Varying an antibody against an AMP-binding enzyme domain

The target is an AMP-binding enzyme C-terminal domain-containing protein from bdelloid rotifers, and the sequence here may cover just one domain. The site is mostly loops and short strands, with a little helix.

Target sequence: MIIRGGVNIYPIEIENVIIEHPSVAEAQIFSIPDERYGEEVCAWIKLKPNAPKCEPNDITQFLTDKIAFFKIPKHIRIVDKFIMTPTGKVQKFKLSEAMVHELKERGDSKK

The binder is an antibody Fv, made of VH and VL, and starts as: VH: QVQLVQSGAEVKKPGASVKVSCKASGYTFTFALIHWVRQAPGQGLEWMGWIDPEDGFANYAQKVQGRVTMTADTSTSTAYMDLRSLRSDDTAVYYCARTDPSGIIDVWGQGTTVTVSS VL: DIVMTQTPLSLSVTPGQPASISCKSSQSVVNKYGRIFFYWYLQKPGQPPQLLIYEASKRASGVPDRFSGSGSGTDFTLKISRVEAEDVGIYYCMQTLGNPLTFGQGTKVEIK

Predicted structure:
Amino acid sequence: MIIRGGVNIYPIEIENVIIEHPSVAEAQIFSIPDERYGEEVCAWIKLKPNAPKCEPNDITQFLTDKIAFFKIPKHIRIVDKFIMTPTGKVQKFKLSEAMVHELKERGDSKK
Amino acid sequence: QVQLVQSGAEVKKPGASVKVSCKASGYTFTFALIHWVRQAPGQGLEWMGWIDPEDGFANYAQKVQGRVTMTADTSTSTAYMDLRSLRSDDTAVYYCARTDPSGIIDVWGQGTTVTVSS
Amino acid sequence: DIVMTQTPLSLSVTPGQPASISCKSSQSVVNKYGRIFFYWYLQKPGQPPQLLIYEASKRASGVPDRFSGSGSGTDFTLKISRVEAEDVGIYYCMQTLGNPLTFGQGTKVEIK
């Protein structure tokens, strides 16, 4: 469960909608720390093999009118693979750490 | 110096609407949330909702959902709270308050007294 | 809703003596990153609330060091080491982790 500005956001709800996109094989919804809201919503998306090109904005547009505006992830990445345990389990806290590291390296944040 | 200045006192009849303004100065208006909190005479504090001036999204308390609209005008650095279908138990002092960049409610307006009398 | 329960609801204190106010939340007000969404406010007569303590234990700017906050999870305490006349008013705890944001009932502090 993600709590953004006092609002409860359930990753599974968003994941279940995103996987309906024809190009999406798997989605991982997680949070990062956020000064203003406490937490902010992130998505890492893995595409189907041979899927057409799909950019982060295509995911945002797909979600528009399907979920409430405040649930739409602020940070979306298309990735080749997720960080997993040896048994194939996705560790969302590792994705969160990776996302925080990536945003710090940019320094300017996305504008 | 961060400052929130609210509009003056209002007297309304049941069924009317009221719109309270909250003009912000001394900070970048879009960098912080504006909360609305009310206090009935002799009572405690009741949170009504917040608005993010950056994108206009508002989060309302369930108790006032459907009767309240919160808006923000970034060109004038002013937040508004519009409460409709007024009842006598809406009689209260209405406060706006801003967050700092870390989301902490640190500065409050002076309050606006709204009296709803039948 | 996260219910915030203050005790006592009223406190009459001899000047220079200590005061202590308790606030209990019905569930944790700490997020998964360890940030504490718990605050103390003072509302002096005829004034809006003013921030005293943020994140359970941190004093806001200009707040005297006779005010201290402590606690974690669901149990929080505000202490005033020596009550002064200017400390009169109603003290509110508040949480901002859950929706709706909720306040305690208030503790009225008076001088004997």

Numbering runs sequentially along each chain rather than by an antibody scheme. Binder residues are marked VH or VL, and all others are the target's. The structures and outcomes below are a model's predictions, plausible but never checked by experiment. Each candidate modifies the running best, initially the starting design.

What happens with serine in place of VH Phe31, tyrosine in place of VH Asp52 and lysine in place of VL Tyr33? The VH Phe31 backbone hydrogen-bonds to target Arg36, while VH Asp52 forms a salt bridge with Arg36 and a hydrogen bond with Tyr37. VL Tyr33 hydrogen-bonds to Ser31 and lies against Ile32, Pro33 and Glu39. The result is a large predicted loss. The model finds no reliable binding arrangement, and no substitution can be blamed individually.

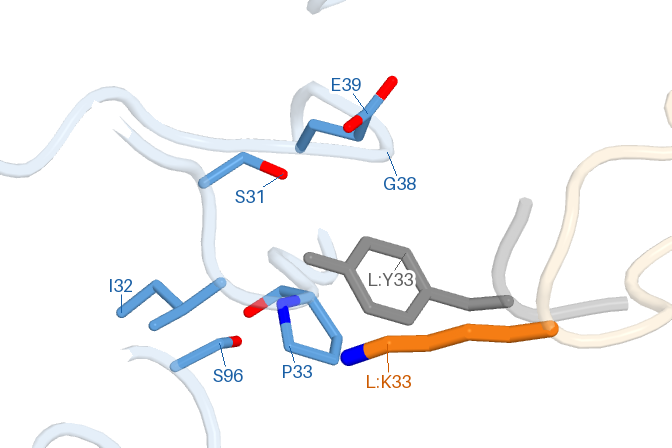
Lysine in place of VL Tyr33, overlaid on the earlier pose near target Ser31, Pro33 and Glu39, with the old side chain gray, the new one orange and target residues blue. Each close-up shows one of several predicted models, with close polar atoms joined by dashes; a bond that most other predictions lack is treated as absent in the text.

How about tryptophan alone in place of VH Asp52, the partner of Arg36 and Tyr37? This candidate is far less likely to bind, by the model, and has no dependable pose. Tryptophan removes the negative charge facing the arginine and is probably too bulky for the space.

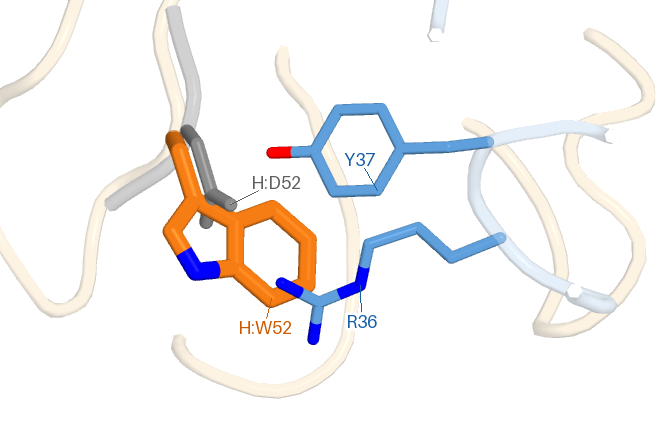
Tryptophan in place of VH Asp52, overlaid on the earlier pose beside target Arg36 and Tyr37.

What does phenylalanine do in place of VL Tyr33, the CDR-L1 residue hydrogen-bonded to Ser31? Predicted affinity increases, and this becomes the running best. The hydrogen bonds go, but the ring rests against Ser31, Ile32, Pro33 and Glu39, and neighboring VL Lys32 gains close contact with Glu39. A buried hydroxyl must give up its bonds to water, and this one may not have repaid that cost.

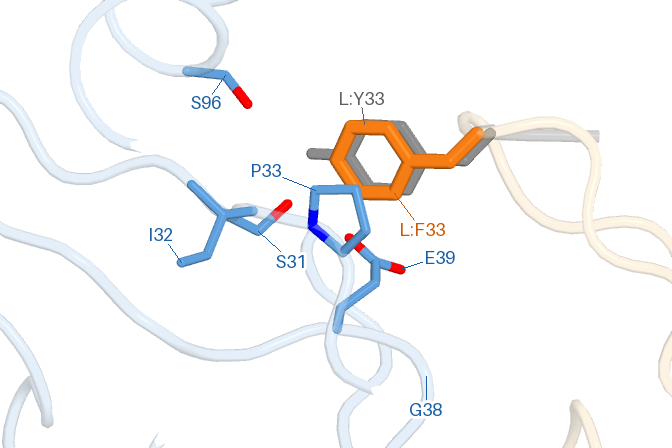
Phenylalanine in place of VL Tyr33, beside target Ser31, Ile32, Pro33 and Glu39.

What follows from tyrosine in place of VH Trp50, asparagine in place of VH Asp52 and proline in place of VL Arg35? The tryptophan lies against Gly5 and Tyr37 and hydrogen-bonds to the Gly5 backbone. The aspartate holds Arg36 and Tyr37, and VL Arg35 bonds to the Glu35 backbone. Predicted affinity decreases sharply, and no trustworthy pose emerges. A smaller ring, a lost charge or a loop constrained by proline could each contribute.

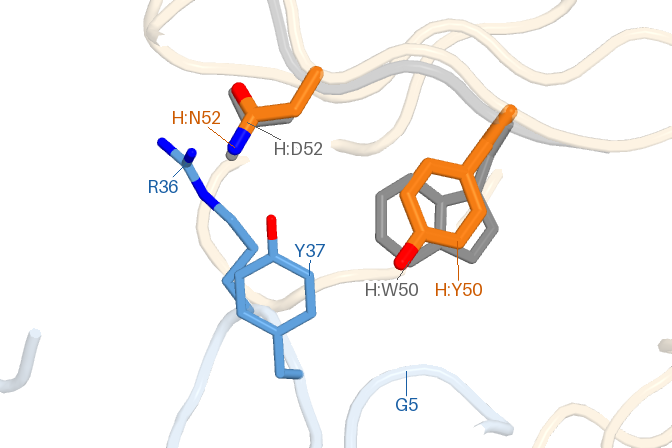
Tyrosine in place of VH Trp50 and asparagine in place of VH Asp52, overlaid on the earlier pose near target Gly5, Arg36 and Tyr37.

And valine in place of VH Thr30, aspartate in place of VH Glu54 and glutamine in place of VL Arg35? In the running best, the threonine only grazes Arg36, the glutamate forms a salt bridge with it, and VL Arg35 reaches the Glu35 backbone. The candidate underperforms badly in silico, leaving its placement uncertain. Shorter side chains may fall short of their partners, though the effects cannot be separated.

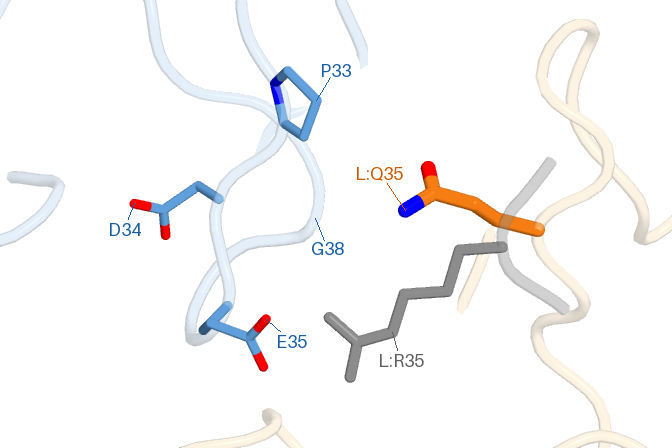
Glutamine in place of VL Arg35, overlaid on the earlier pose near target Asp34 and Glu35.

What if glutamine stands in place of VH Phe31, VH Ala32 and VL Asn31? The first bonds to Arg36 through its backbone, the second brushes Arg36, and the third lightly touches Gly38 and Glu39. The predicted loss is large, with no settled complex to inspect. Residues with little target contact may still help shape the binding loops.

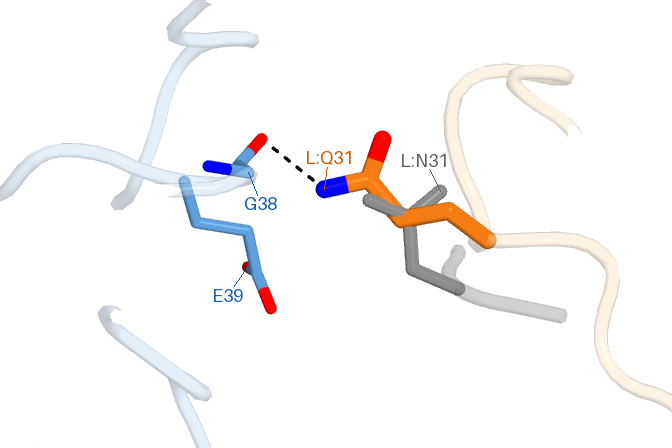
Glutamine in place of VL Asn31, near target Gly38 and Glu39.

How does the design fare with methionine in place of VH Trp50, tyrosine in place of VL Lys32 and threonine in place of VL Phe37? The tryptophan covers Gly5 and Tyr37, and the phenylalanine covers Gly38. The lysine pairs with Glu39 and hydrogen-bonds to Ser31 and the Met1 backbone. By the model, it is much less likely to bind, and its position is unresolved. Losing aromatic surface and a salt bridge together plausibly removes too much support.

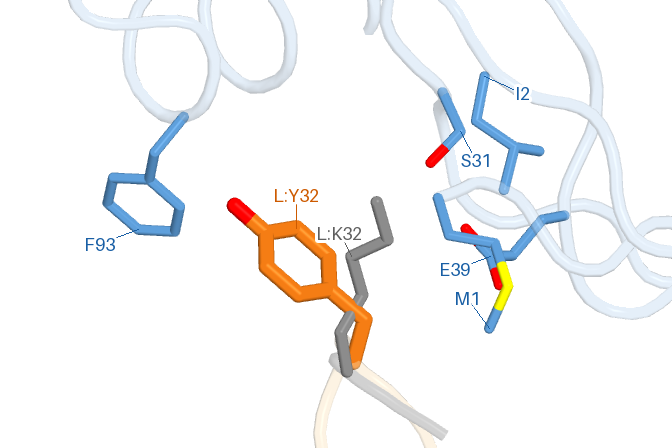
Tyrosine in place of VL Lys32, near target Met1, Ser31, Glu39 and Phe93.

What about phenylalanine in place of VL Leu101, a CDR-L3 residue with no consistent target contact? This brings a large predicted gain and is carried forward alongside VL Phe33. The new ring sits against Gly5 and Gly6. Glycines leave their backbone exposed, and a larger, flat side chain probably reaches a surface that leucine cannot.

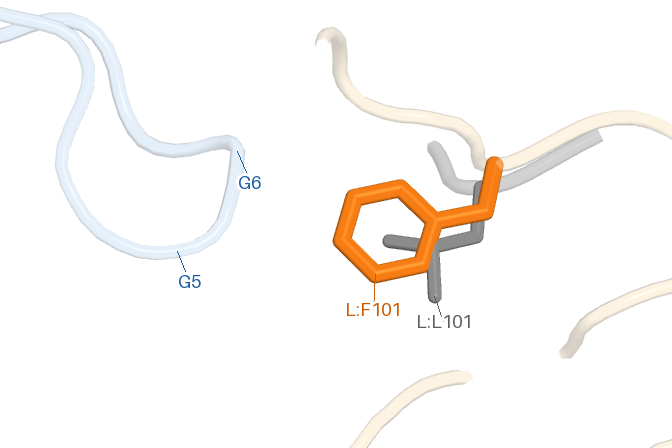
Phenylalanine in place of VL Leu101, beside target Gly5 and Gly6.

How does isoleucine do in place of VL Phe33, which spans Ser31, Ile32, Pro33 and Glu39? Predicted affinity decreases steeply, and the model cannot place the antibody with confidence. Hydrophobicity alone seems insufficient, since branched isoleucine lacks the ring's reach and flat face.

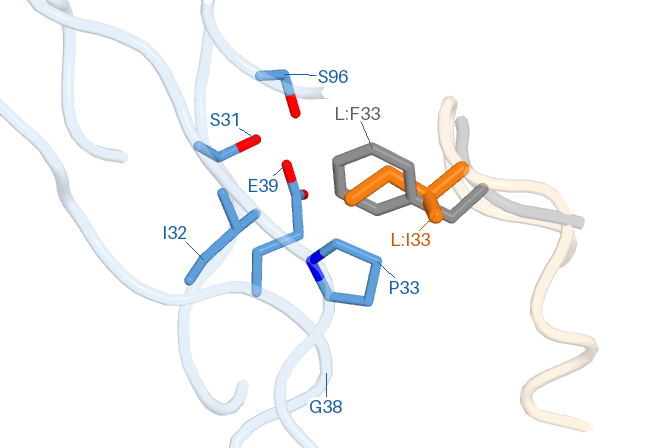
Isoleucine in place of VL Phe33, near target Ser31, Ile32, Pro33 and Glu39.

And leucine in place of VL Phe33, against that same patch? It too gives a large predicted loss. Leucine keeps contact with Pro33 and Glu39 but loses Ser31 and Ile32, suggesting that it covers too little of the strand. A backbone hydrogen bond gained between VH Thr30 and Arg36 does not compensate.

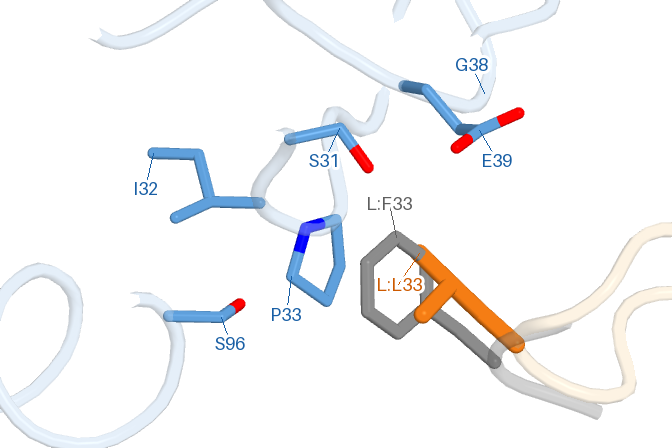
Leucine in place of VL Phe33, near target Ser31, Ile32, Pro33 and Glu39.

What comes of glutamate in place of VH Asp52, where CDR-H2 meets Arg36 and Tyr37? Predicted affinity is about unchanged, so the running best keeps aspartate. Glutamate preserves both the salt bridge and the hydrogen bond. Elsewhere, VH Ser102 gains a hydrogen bond to Glu35, while VH Glu54 loses its salt bridge to Arg36. The longer acid apparently fits with some rearrangement.

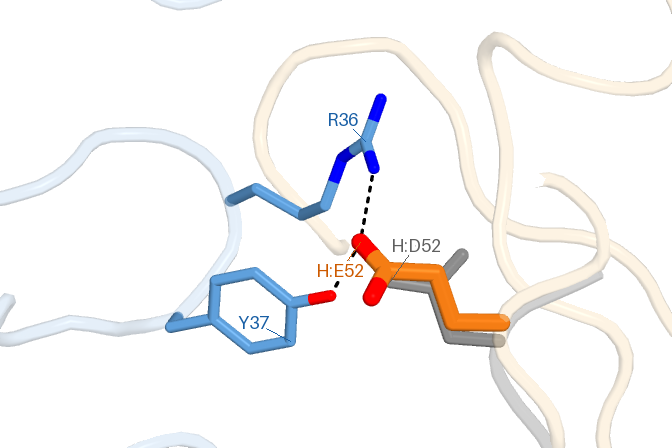
Glutamate in place of VH Asp52, beside target Arg36 and Tyr37.

What about asparagine in place of VL Phe33, the ring over Ser31, Ile32, Pro33 and Glu39? The candidate underperforms by a wide margin in silico and yields no convincing pose. A small amide offers hydrogen bonds, but probably cannot replace the ring's broad contact.

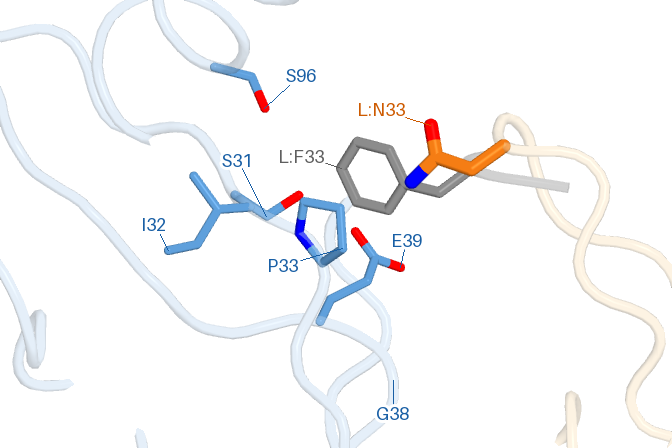
Asparagine in place of VL Phe33, overlaid on the earlier pose near target Ser31, Pro33 and Glu39.

What happens with alanine in place of VH Ser102, valine in place of VL Phe33 and serine in place of VL Arg35? VH Ser102 skims Glu35 and Arg36, the ring covers the patch around Pro33, and VL Arg35 bonds to the backbones of Asp34 and Glu35. Binding is far less likely, by the model, with no clear arrangement. Losing the ring fits the other poor results at that position, although the accompanying substitutions may matter too.

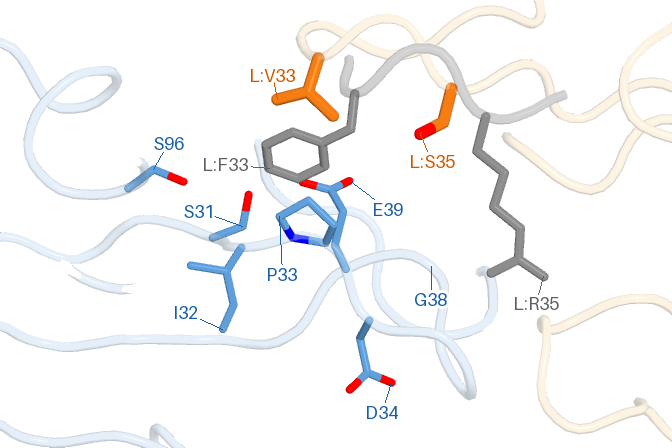
Valine in place of VL Phe33 and serine in place of VL Arg35, near target Ser31, Pro33, Asp34 and Glu39.

How does valine fare in place of VH Asp52, with its bonds to Arg36 and Tyr37? The predicted loss is large. Valine only brushes Tyr37, and VH Glu54 also loses its salt bridge to Arg36. Hydrogen bonds from VH Asn59 to the Gly5 backbone and VL Lys32 to the Met1 backbone disappear as well. An acid here seems to steady the wider interface.

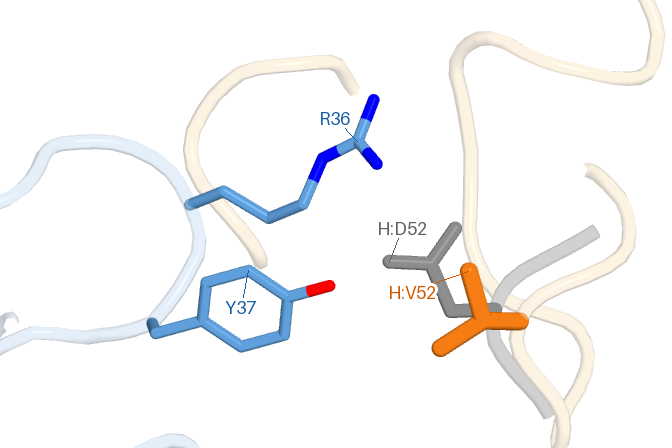
Valine in place of VH Asp52, near target Arg36 and Tyr37.

What does isoleucine do in place of VH Phe31, whose backbone in CDR-H1 bonds to Arg36? The candidate performs about equally in silico, and the running best stands. The hydrogen bond persists, probably because a main-chain contact depends little on this side chain.

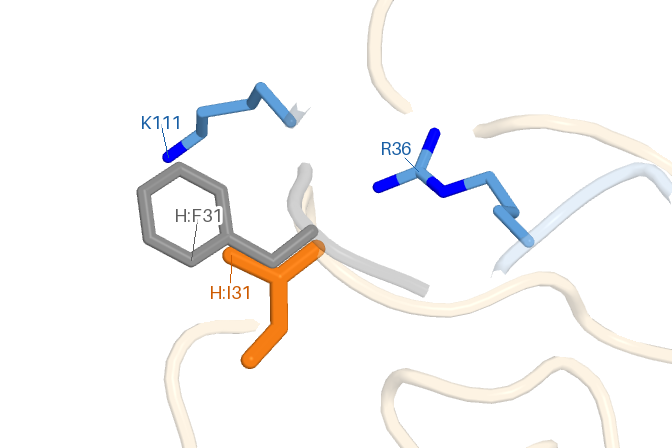
Isoleucine in place of VH Phe31, with target Arg36 and Lys111.

What if tyrosine alone goes in place of VL Lys32, the partner of Met1, Ser31 and Glu39? Predicted affinity decreases, so lysine stays. Tyrosine trades those partners for contact with Phe93, while VL Asn31 gains a hydrogen bond to the Gly38 backbone. These additions apparently fall short of the lysine's salt bridge and hydrogen bonds.

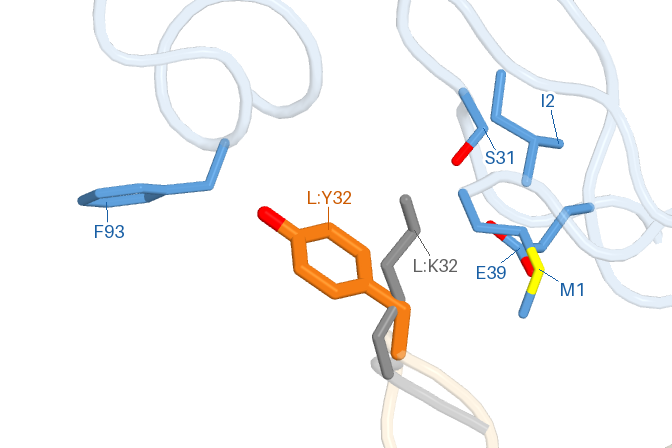
Tyrosine in place of VL Lys32, with target Met1, Ser31, Glu39 and Phe93.

What follows from aspartate in place of VH Phe31 and histidine in place of both VH Phe57 and VH Ser102? In the running best, these respectively bond to Arg36 through the backbone, lean on Phe70, and graze Glu35 and Arg36. The candidate outperforms the running best in silico and replaces it. VH Asp31 keeps the backbone bond, VH His57 rests against Phe69, and VH His102 in CDR-H3 hydrogen-bonds to Glu35. VH Thr30 gains a backbone bond to Arg36, while VH Asn59 loses its bond to Gly5. Better reach toward Glu35 and added negative charge near Arg36 may help, but no substitution can be credited alone.

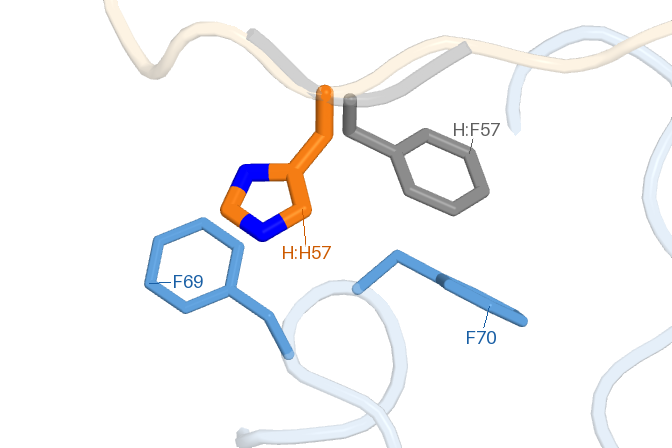
Histidine in place of VH Phe57, beside target Phe69 and Phe70.

That candidate is the overall best, with a confidently modelled interface and a large predicted gain over the start. It carries VH Asp31, VH His57, VH His102, VL Phe33 and VL Phe101.

Its sequence is: VH: QVQLVQSGAEVKKPGASVKVSCKASGYTFTDALIHWVRQAPGQGLEWMGWIDPEDGHANYAQKVQGRVTMTADTSTSTAYMDLRSLRSDDTAVYYCARTDPHGIIDVWGQGTTVTVSS VL: DIVMTQTPLSLSVTPGQPASISCKSSQSVVNKFGRIFFYWYLQKPGQPPQLLIYEASKRASGVPDRFSGSGSGTDFTLKISRVEAEDVGIYYCMQTLGNPFTFGQGTKVEIK

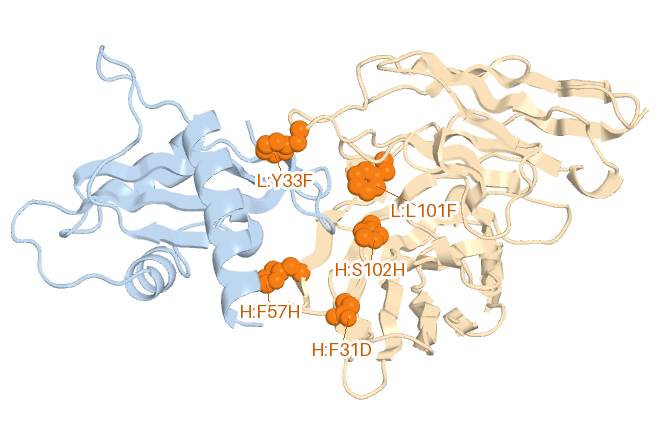
The whole final complex, with the target pale blue, the binder pale orange and side chains that differ from the start as orange spheres.

What does this target want from a binder? The predictions favor an acid, either aspartate or glutamate, at VH 52 to engage Arg36 and Tyr37. They favor phenylalanine at VL 33 across the Ser31 to Pro33 strand, phenylalanine at VL 101 against Gly5 and Gly6, and lysine at VL 32 facing Glu39. VH Trp50, VH Glu54, VL Arg35 and VL Phe37 make contacts that look worth keeping, though they are only varied in combinations. VH 31 is more permissive, and aspartate there is favored as a set with histidines at VH 57 and VH 102. The model argues against bulky or hydrophobic replacements at VH 52, aliphatic or small polar side chains at VL 33, and trading the charge at VL 32 for tyrosine.